# Nanobody mutations at the surface of a PilZ domain-containing protein

The target is a bacterial PilZ domain-containing protein, and the sequence used here may be a single domain of it. The binding site consists mostly of β-strands, with adjoining loops and a short helical stretch, and it mixes hydrophobic side chains with charged ones.

Target sequence: MKGNKVEISLNTPILIEVHEGEGPHKTREEAVTRIVGTVLDVSEAGLTVEWSELYNERRQKLAPPRRWVFLPLFKIDHCTALS

Starting nanobody (VHH): DVQLVESGGGLVQAGGSLRLSCAASGFTFSSNDMYWGRQAPGKGREWVSGIRGDGSKTAYASSVKGRFTISRDNAKNTLYLQMNNLKPEDTALYYCVKERKISLDYPDDDYGYYYWGQGTQVTVSS

Predicted structure:
């Protein structure tokens, strides 16, 4: 699994701020429910993933503000290897 | 202000027990998944255990499963870690950890998705 590209569905969303329109002071909150990324580390407590694509519950692609994140096991609903 | 204040650490003999507490404030505690993490000297941070906001689900690293028990008291805004049968390899600074909202202006780091407390030292002697 380490080094594999995966798609992860989340039991609870990760909240992010995204820019809305021009300028830094207009933002909205989006709930990430799916992540596409590369597994950097695997433990029994969860996965560390370098994310490349983030999606909300309406399957709209979001701009990722972070390179990688630790996902605790119980936050992961489903994990599918893509490569 | 989010505050996470750990307590309950100390020096204990191998085979002993400790109970860690984390007093949380500045956010709705019962709506947030909470975690314990630790960092042994000279090593990176390690995830120990996690618990869902309503307490309905827990998870543990294999190295502590069966010995440690995470719990929470949402009426007291307090997270706990009961540590039994402690081993020298459990020696670490133990942190209470909370999820955070990711901001576009937040700098990248290993754990930018999480707030970490100040930590409480646990030292297990042989």
């Amino acid at each position: 699994m380490k080094g594999n590209k995966v798609e992860i569905s989340l039991n609870t969303p990760i909240l992010i701020e995204v820019h809305e329109g021009e300028g830094p002071h207009k933002t909205r909150e989006e709930a990430v429910t799916r992540i596409v990324g590369t597994v950097l580390d695997v433990s029994e407590a969860g996965l560390t993933v370098e994310w490349s694509e983030l999606y909300n519950e309406r399957r709209q692609k979001l701009a990722p503000p972070r390179r990688w994140v630790f996902l605790p096991l119980f936050k992961i609903d489903h994990c599918t290897a893509l490569s | 202000d989010v505050q996470l204040v750990e307590s309950g650490g100390g020096l204990v003999q191998a085979g002993g027990s400790l109970r860690l507490s984390c007093a949380a404030s500045g956010f709705t505690f019962s709506s947030n998944d909470m975690y314990w993490g630790r960092q042994a000297p000279g090593k990176g941070r390690e995830w120990v255990s996690g618990i869902r906001g309503d307490g309905s689900k827990t998870a543990y690293a294999s190295s502590v499963k069966g010995r440690f028990t995470i719990s929470r008291d949402n009426a007291k805004n307090t997270l706990y870690l009961q540590m039994n049968n402690l081993k020298p390899e459990d020696t670490a600074l133990y942190y209470c950890v909370k999820e955070r909202k990711i901001s576009l202006d937040y700098p990248d780091d290993d754990y930018g998705y999480y707030y970490w407390g100040q930590g409480t030292q646990v030292t297990v002697s042989s």

All structures and effects on binding described here are computed predictions, plausible but unmeasured. Each design mutates the incumbent, the best nanobody so far, and is compared with it. Target residues are marked as such, and all others belong to the nanobody.

## Design 1: Y106→A

Y106→A, in CDR3, is expected to leave affinity about the same. The tyrosine has no lasting contact in the starting pose, so its ring is probably cheap to lose here. The alanine makes a backbone hydrogen bond to target R67, with no evident benefit. The starting nanobody remains the incumbent.

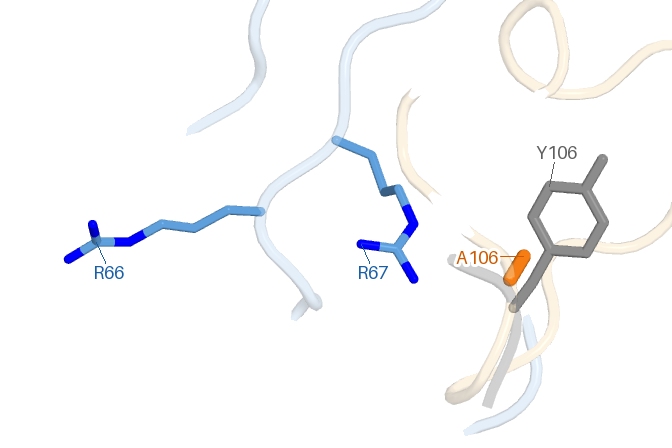
Y106→A beside target R66 and R67, with the old side chain in gray, the new one in orange and target residues in blue. In every panel, a dashed line is a polar contact in that particular model; the text counts only contacts that most of the models share.

## Design 2: D110→A

No real change in affinity is predicted for D110→A, also in CDR3. Aspartate and alanine both rest against target W68, which suggests that this contact does not need the carboxylate. The mutation is not kept.

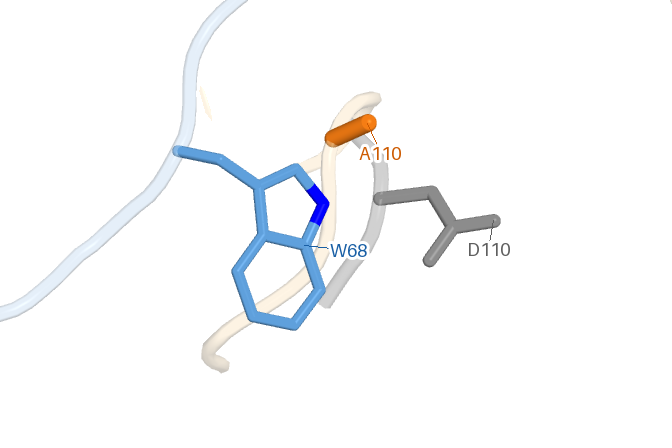
D110→A with target W68.

## Design 3: D33→S + L104→R

Together, D33→S in CDR1 and L104→R in CDR3 are expected to enhance affinity. Position 33 moves from target F74 to target T12. L104 lies against target E17, V18, H19 and P65, whereas the arginine concentrates on target H19 and hydrogen bonds to it.

The pose also shifts. Y35 leaves target P72, settles against target T12 and hydrogen bonds to target T12 and K75. W47 loses target F70, and I102 loses target I16. Removing a charge from beside an aromatic ring may help, as may the new hydrogen bonds, but neither mutation can be credited alone. This design becomes the incumbent.

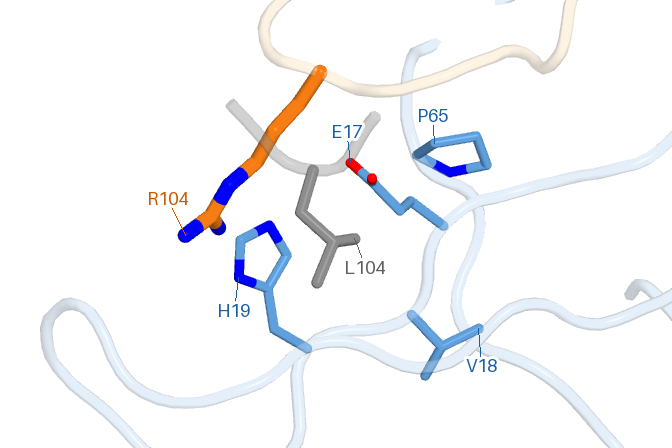
L104→R with target E17, V18, H19 and P65.

## Design 4: S31→G + S33→Y

The CDR1 pair S31→G + S33→Y is expected to reduce affinity. In the incumbent, S31 only grazes target L15, and S33 sits against target T12. The mutant cannot be placed reliably, so its contacts are unknown. Tyrosine may be too large for the space, or glycine may loosen the loop. Both serines stay.

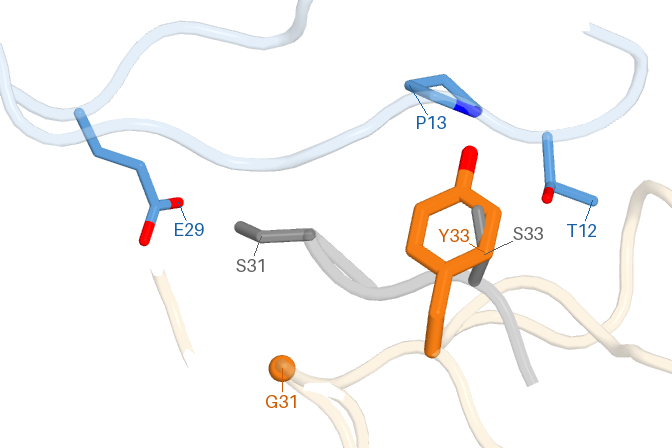
S31→G + S33→Y with target T12, P13 and E29.

## Design 5: Y35→W + R52→Y

Reduced affinity is predicted for Y35→W in CDR1 combined with R52→Y in CDR2. Y35 hydrogen bonds to target T12 and K75 and touches target F74. R52 hydrogen bonds to the backbone of target L10 and N11, lies along target T12 and P13, and forms a salt bridge with target E57. No dependable pose emerges for the mutant, plausibly because the hydroxyl and positive charge behind this polar network are gone from their positions. The pair is dropped.

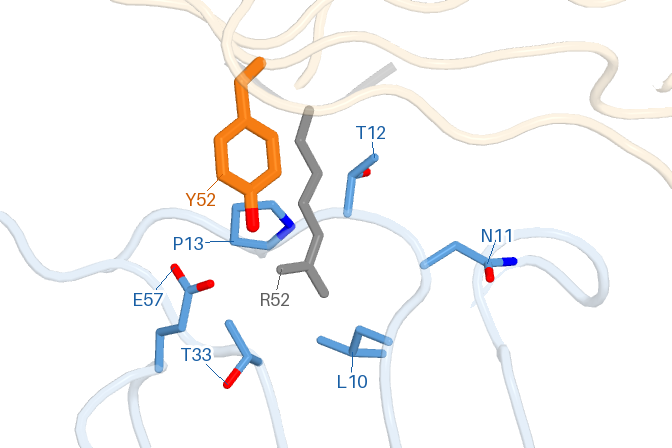
R52→Y with target L10, N11, T12, P13, T33 and E57.

## Design 6: I102→F

With I102→F in CDR3, expected affinity hardly moves. Both residues pair their backbone with that of target L15 and E17, as neighbouring β-strands do, and both touch target I14 and R66. The ring gives up target P65 and reaches target I16 and V69, an exchange that appears to be even in this background. The incumbent stands.

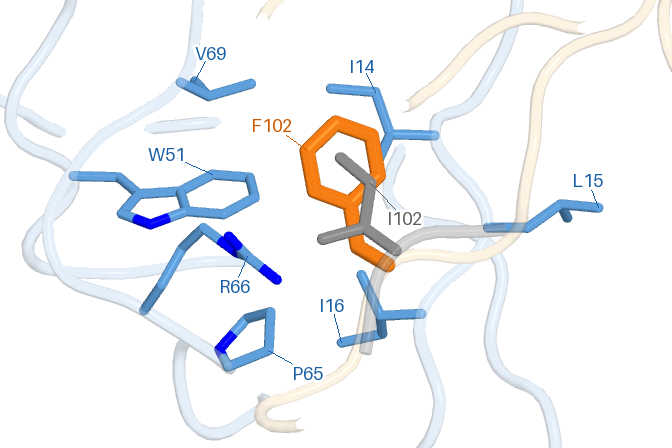
I102→F with target I14, L15, I16, W51, P65, R66 and V69.

## Design 7: S33→F + K101→W

S33→F + K101→W is expected to reduce affinity sharply. K101, in CDR3, stretches across target L15 and I16 and forms salt bridges with target E17 and E29, which tryptophan cannot do. Phenylalanine meanwhile puts a large ring where serine meets target T12. The mutant has no trustworthy pose, and either mutation could be responsible. Neither is kept.

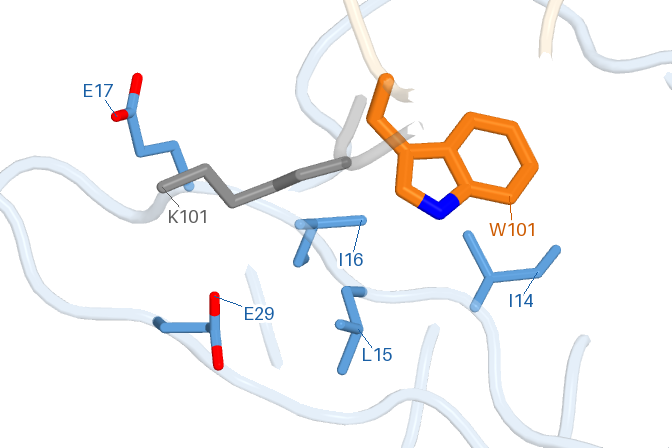
K101→W, laid onto the earlier design's pose, with target I14, L15, I16, E17 and E29.

## Design 8: Y35→W

On its own, Y35→W is expected to reduce affinity greatly. No reliable complex is predicted, but a likely cause is that the bulkier indole cannot reproduce the tyrosine's hydrogen bonds to target T12 and K75 while fitting beside target F74. This mutation could account for the loss in design 5, though the contacts do not explain why that pair fares less badly. Y35 stays.

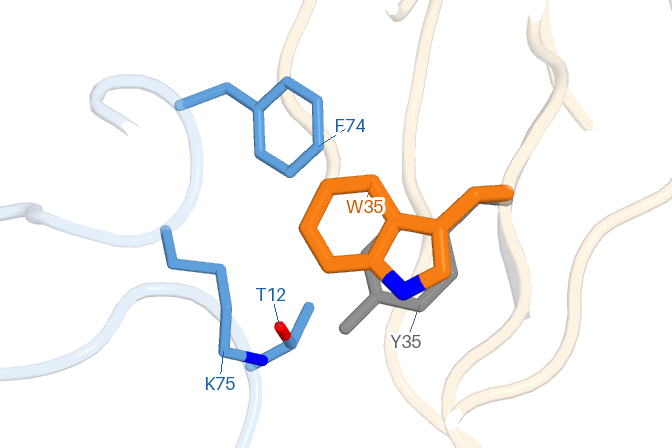
Y35→W with target T12, F74 and K75.

## Design 9: R100→G + K101→R

The CDR3 pair R100→G + K101→R is expected to enhance affinity greatly. Position 100 has no persistent contact before or after. R101 keeps the lysine's contact with target L15 and its salt bridge with target E29, but lets go of target I16 and E17.

Elsewhere, W47 regains target F70, and I102 meets target I16 and W51. Y35 stops packing against target T12, R52 loses its hydrogen bond to target L10, and K57 loses a salt bridge with target D77. Glycine may let the loop seat its hydrophobic residues better, or arginine may suit the acidic patch better; the two effects are not separated. Both mutations pass into the new incumbent.

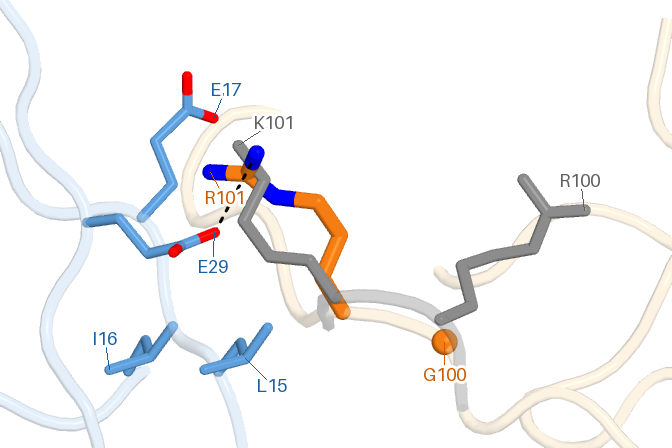
R100→G + K101→R with target L15, I16, E17 and E29.

## Design 10: Y35→R + R101→Y

A large reduction in affinity is expected from Y35→R + R101→Y. The mutant has no convincing pose, so only the old contacts offer clues. Arginine at 35 would bring a positive charge close to target K75, and tyrosine at 101 cannot keep the salt bridge with target E29. The incumbent is unchanged.

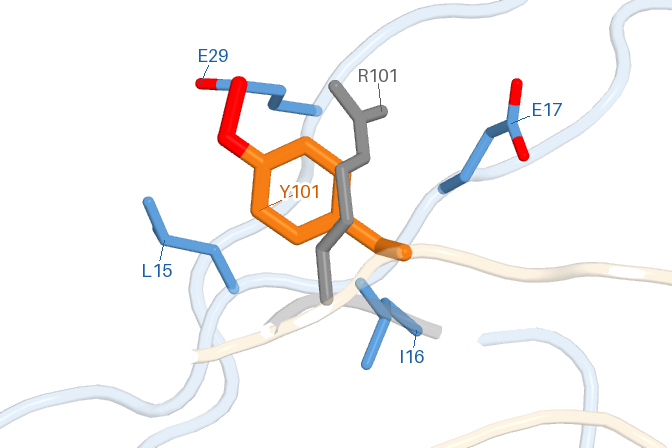
R101→Y with target L15, I16, E17 and E29.

## Design 11: A59→W

A59→W, in CDR2, is expected to reduce affinity substantially. Alanine touches target F74. Tryptophan keeps that contact and adds target N11 and T12, but Y35 loses its hydrogen bond to target K75. The extra bulk seems to disturb a close fit by more than the added contact repays, and alanine is retained.

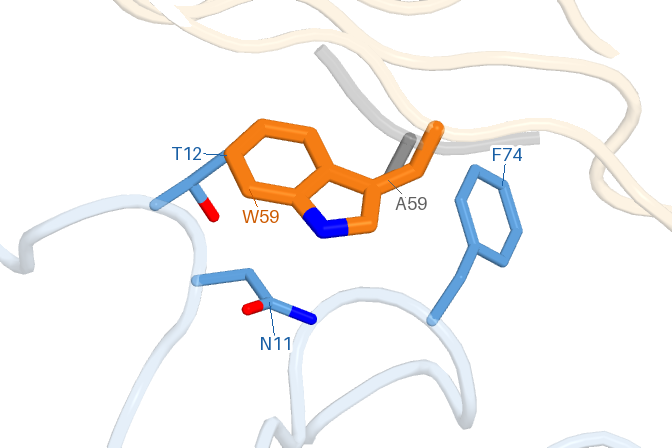
A59→W with target N11, T12 and F74.

## Design 12: E99→M + Y114→F

Predicted affinity falls steeply with E99→M + Y114→F, both in CDR3. E99 forms a salt bridge with target K75, while Y114 lies against target F70 and hydrogen bonds to its backbone. Each mutation roughly preserves size but removes the polar group, and the mutant cannot be positioned with confidence. At least one of those groups probably matters, and both original residues stay.

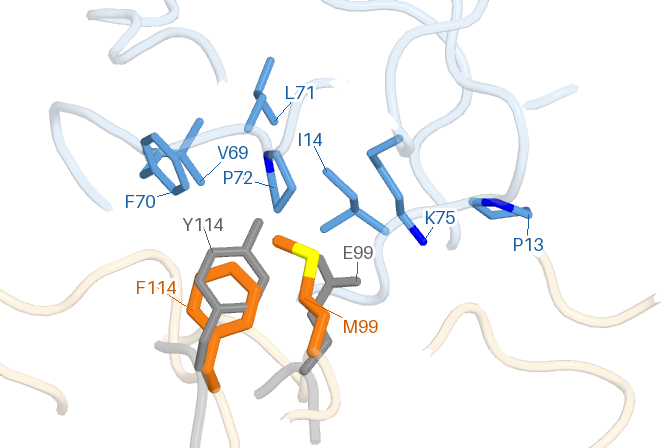
E99→M + Y114→F with target P13, I14, V69, F70, L71, P72 and K75.

## Design 13: I102→F

I102→F, now made alongside G100 and R101, is expected to enhance affinity. The backbone pairing with target L15 and E17 persists, as do contacts with target I16, W51 and R67. The ring adds target I14 and V69, while S103 loses its hydrogen bond to target E17.

Fuller coverage of this hydrophobic patch probably outweighs the lost bond. The same mutation is neutral in design 6, so its value appears to depend on the neighbouring loop residues. This design takes over as the incumbent.

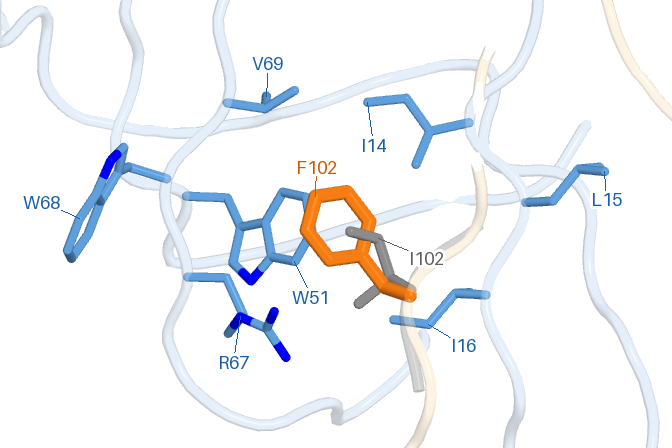
I102→F with target I14, L15, I16, W51, R67, W68 and V69.

## Design 14: K57→R + Y106→G

Combining K57→R in CDR2 with Y106→G is expected to reduce affinity. Arginine touches and hydrogen bonds to target N11 just as lysine does. Y106 by now rests against target R67, which glycine scarcely reaches, so the contacts point to position 106 as the likelier cause. The pair is not carried forward.

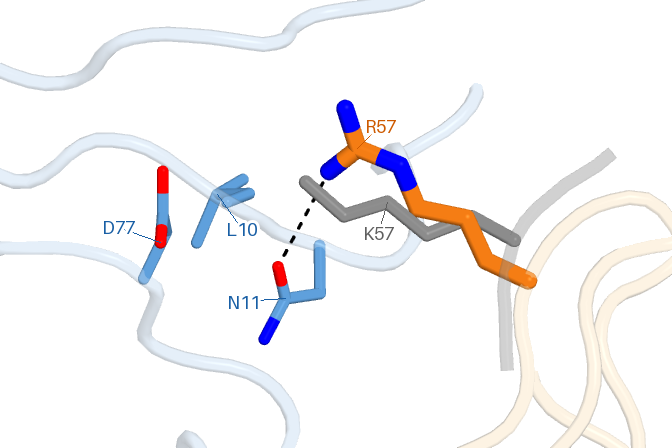
K57→R with target L10, N11 and D77.

## Design 15: R52→N + K57→L

The CDR2 pair R52→N + K57→L is expected to reduce affinity severely, and it yields no reliable pose. Asparagine is shorter than arginine and lacks the charge to pair with target E57, while a leucine side chain cannot hydrogen bond to target N11. Either loss could loosen the hold of CDR2. Neither mutation is kept.

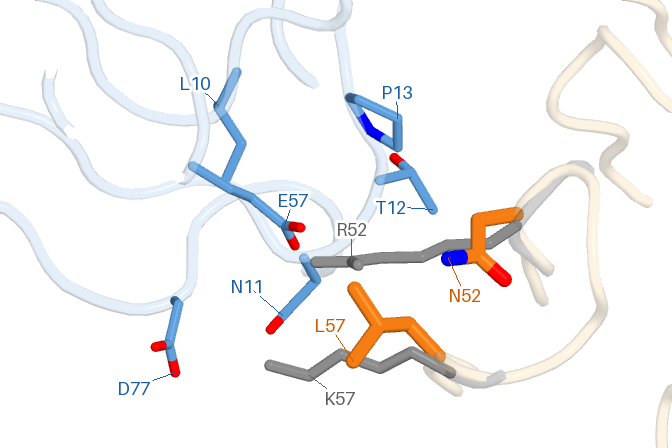
R52→N + K57→L, laid onto the earlier design's pose, with target L10, N11, T12, P13, E57 and D77.

## Design 16: K57→R

K57→R alone is expected to make little difference to affinity. It preserves the contacts with target N11 and adds a salt bridge with target D77, whose benefit may be offset by the cost of desolvating the charges. This supports Y106→G as the source of the loss in design 14. The incumbent keeps its lysine.

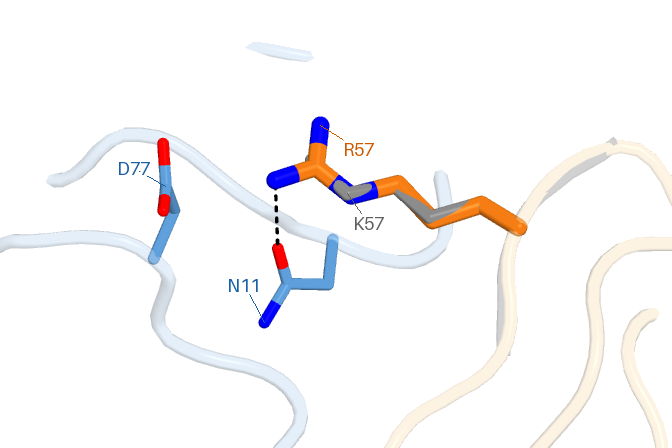
K57→R with target N11 and D77.

## Design 17: G50→D

For G50→D in CDR2, the expectation is greatly reduced affinity. Glycine only brushes target F74, and the mutant has no dependable pose. Aspartate would presumably force bulk and an unpaired charge into a tight space beside that ring. Glycine stays.

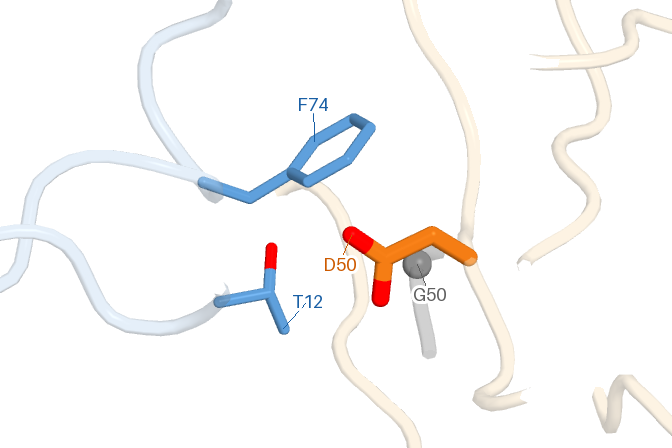
G50→D with target T12 and F74.

## Design 18: Y106→G

By itself, Y106→G is expected to reduce affinity strongly. Packing against target R67 gives way to a backbone hydrogen bond with target R66. CDR2 gains contacts: R52 with the backbone of target L10, K57 with target D77, and A59 with target N11. However, W47 loses target F70, Y113 loses target V69, and Y114 loses its hydrogen bond to the backbone of target F70.

The ring thus appears to steady the interface once it reaches target R67, which it does not do in the pose mutated in design 1. Why design 14 suffers less is unclear. The mutation is dropped.

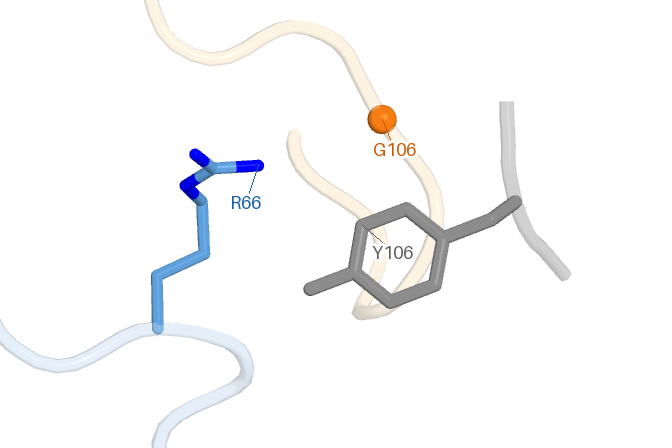
Y106→G, with the old nanobody laid onto the new pose, beside target R66.

## The final nanobody

Design 13 is the best overall, carrying D33→S + R100→G + K101→R + I102→F + L104→R. Its interface is predicted with confidence, and its expected affinity is far above that of the starting nanobody.

Final sequence: DVQLVESGGGLVQAGGSLRLSCAASGFTFSSNSMYWGRQAPGKGREWVSGIRGDGSKTAYASSVKGRFTISRDNAKNTLYLQMNNLKPEDTALYYCVKEGRFSRDYPDDDYGYYYWGQGTQVTVSS

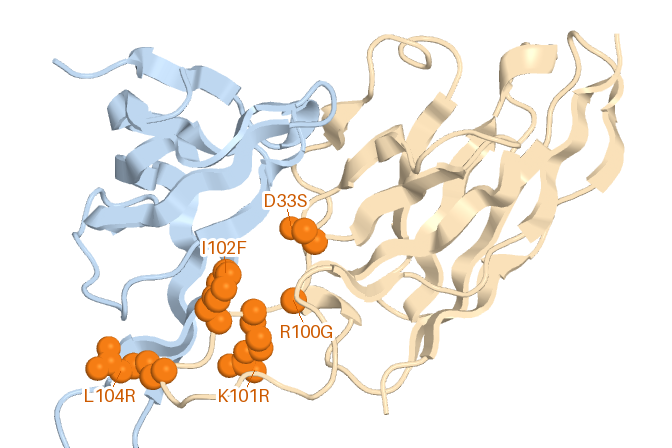
The whole final complex, with the target in pale blue, the nanobody in pale orange and side chains that differ from the start as orange spheres.

## What this target wants from a binder

The predictions favor a CDR3 that pairs its backbone with target L15 and E17 and covers the hydrophobic patch of target I14, I16, W51 and V69. Phenylalanine at 102 improves on isoleucine when G100 and R101 precede it. The favored loop also has a positive residue at 101 for target E29, an acid at 99 for target K75, R104 against target H19, and tyrosines at 106 and 114 for target R67 and F70.

Elsewhere, they favor tyrosine at 35 linking target T12 and K75, arginine at 52 reaching target E57, and lysine or arginine at 57 beside target N11. Framework W47 covers target F70, P72 and F74, while small residues at 33, 50 and 59 appear to leave room for target T12 and F74.

The predictions argue against bulk at those small positions, tryptophan at 35, glycine at 106, and mutation pairs that strip charged or hydrogen-bonding groups from the interface. A mutation that looks neutral is worth testing again once the pose or its neighbours change.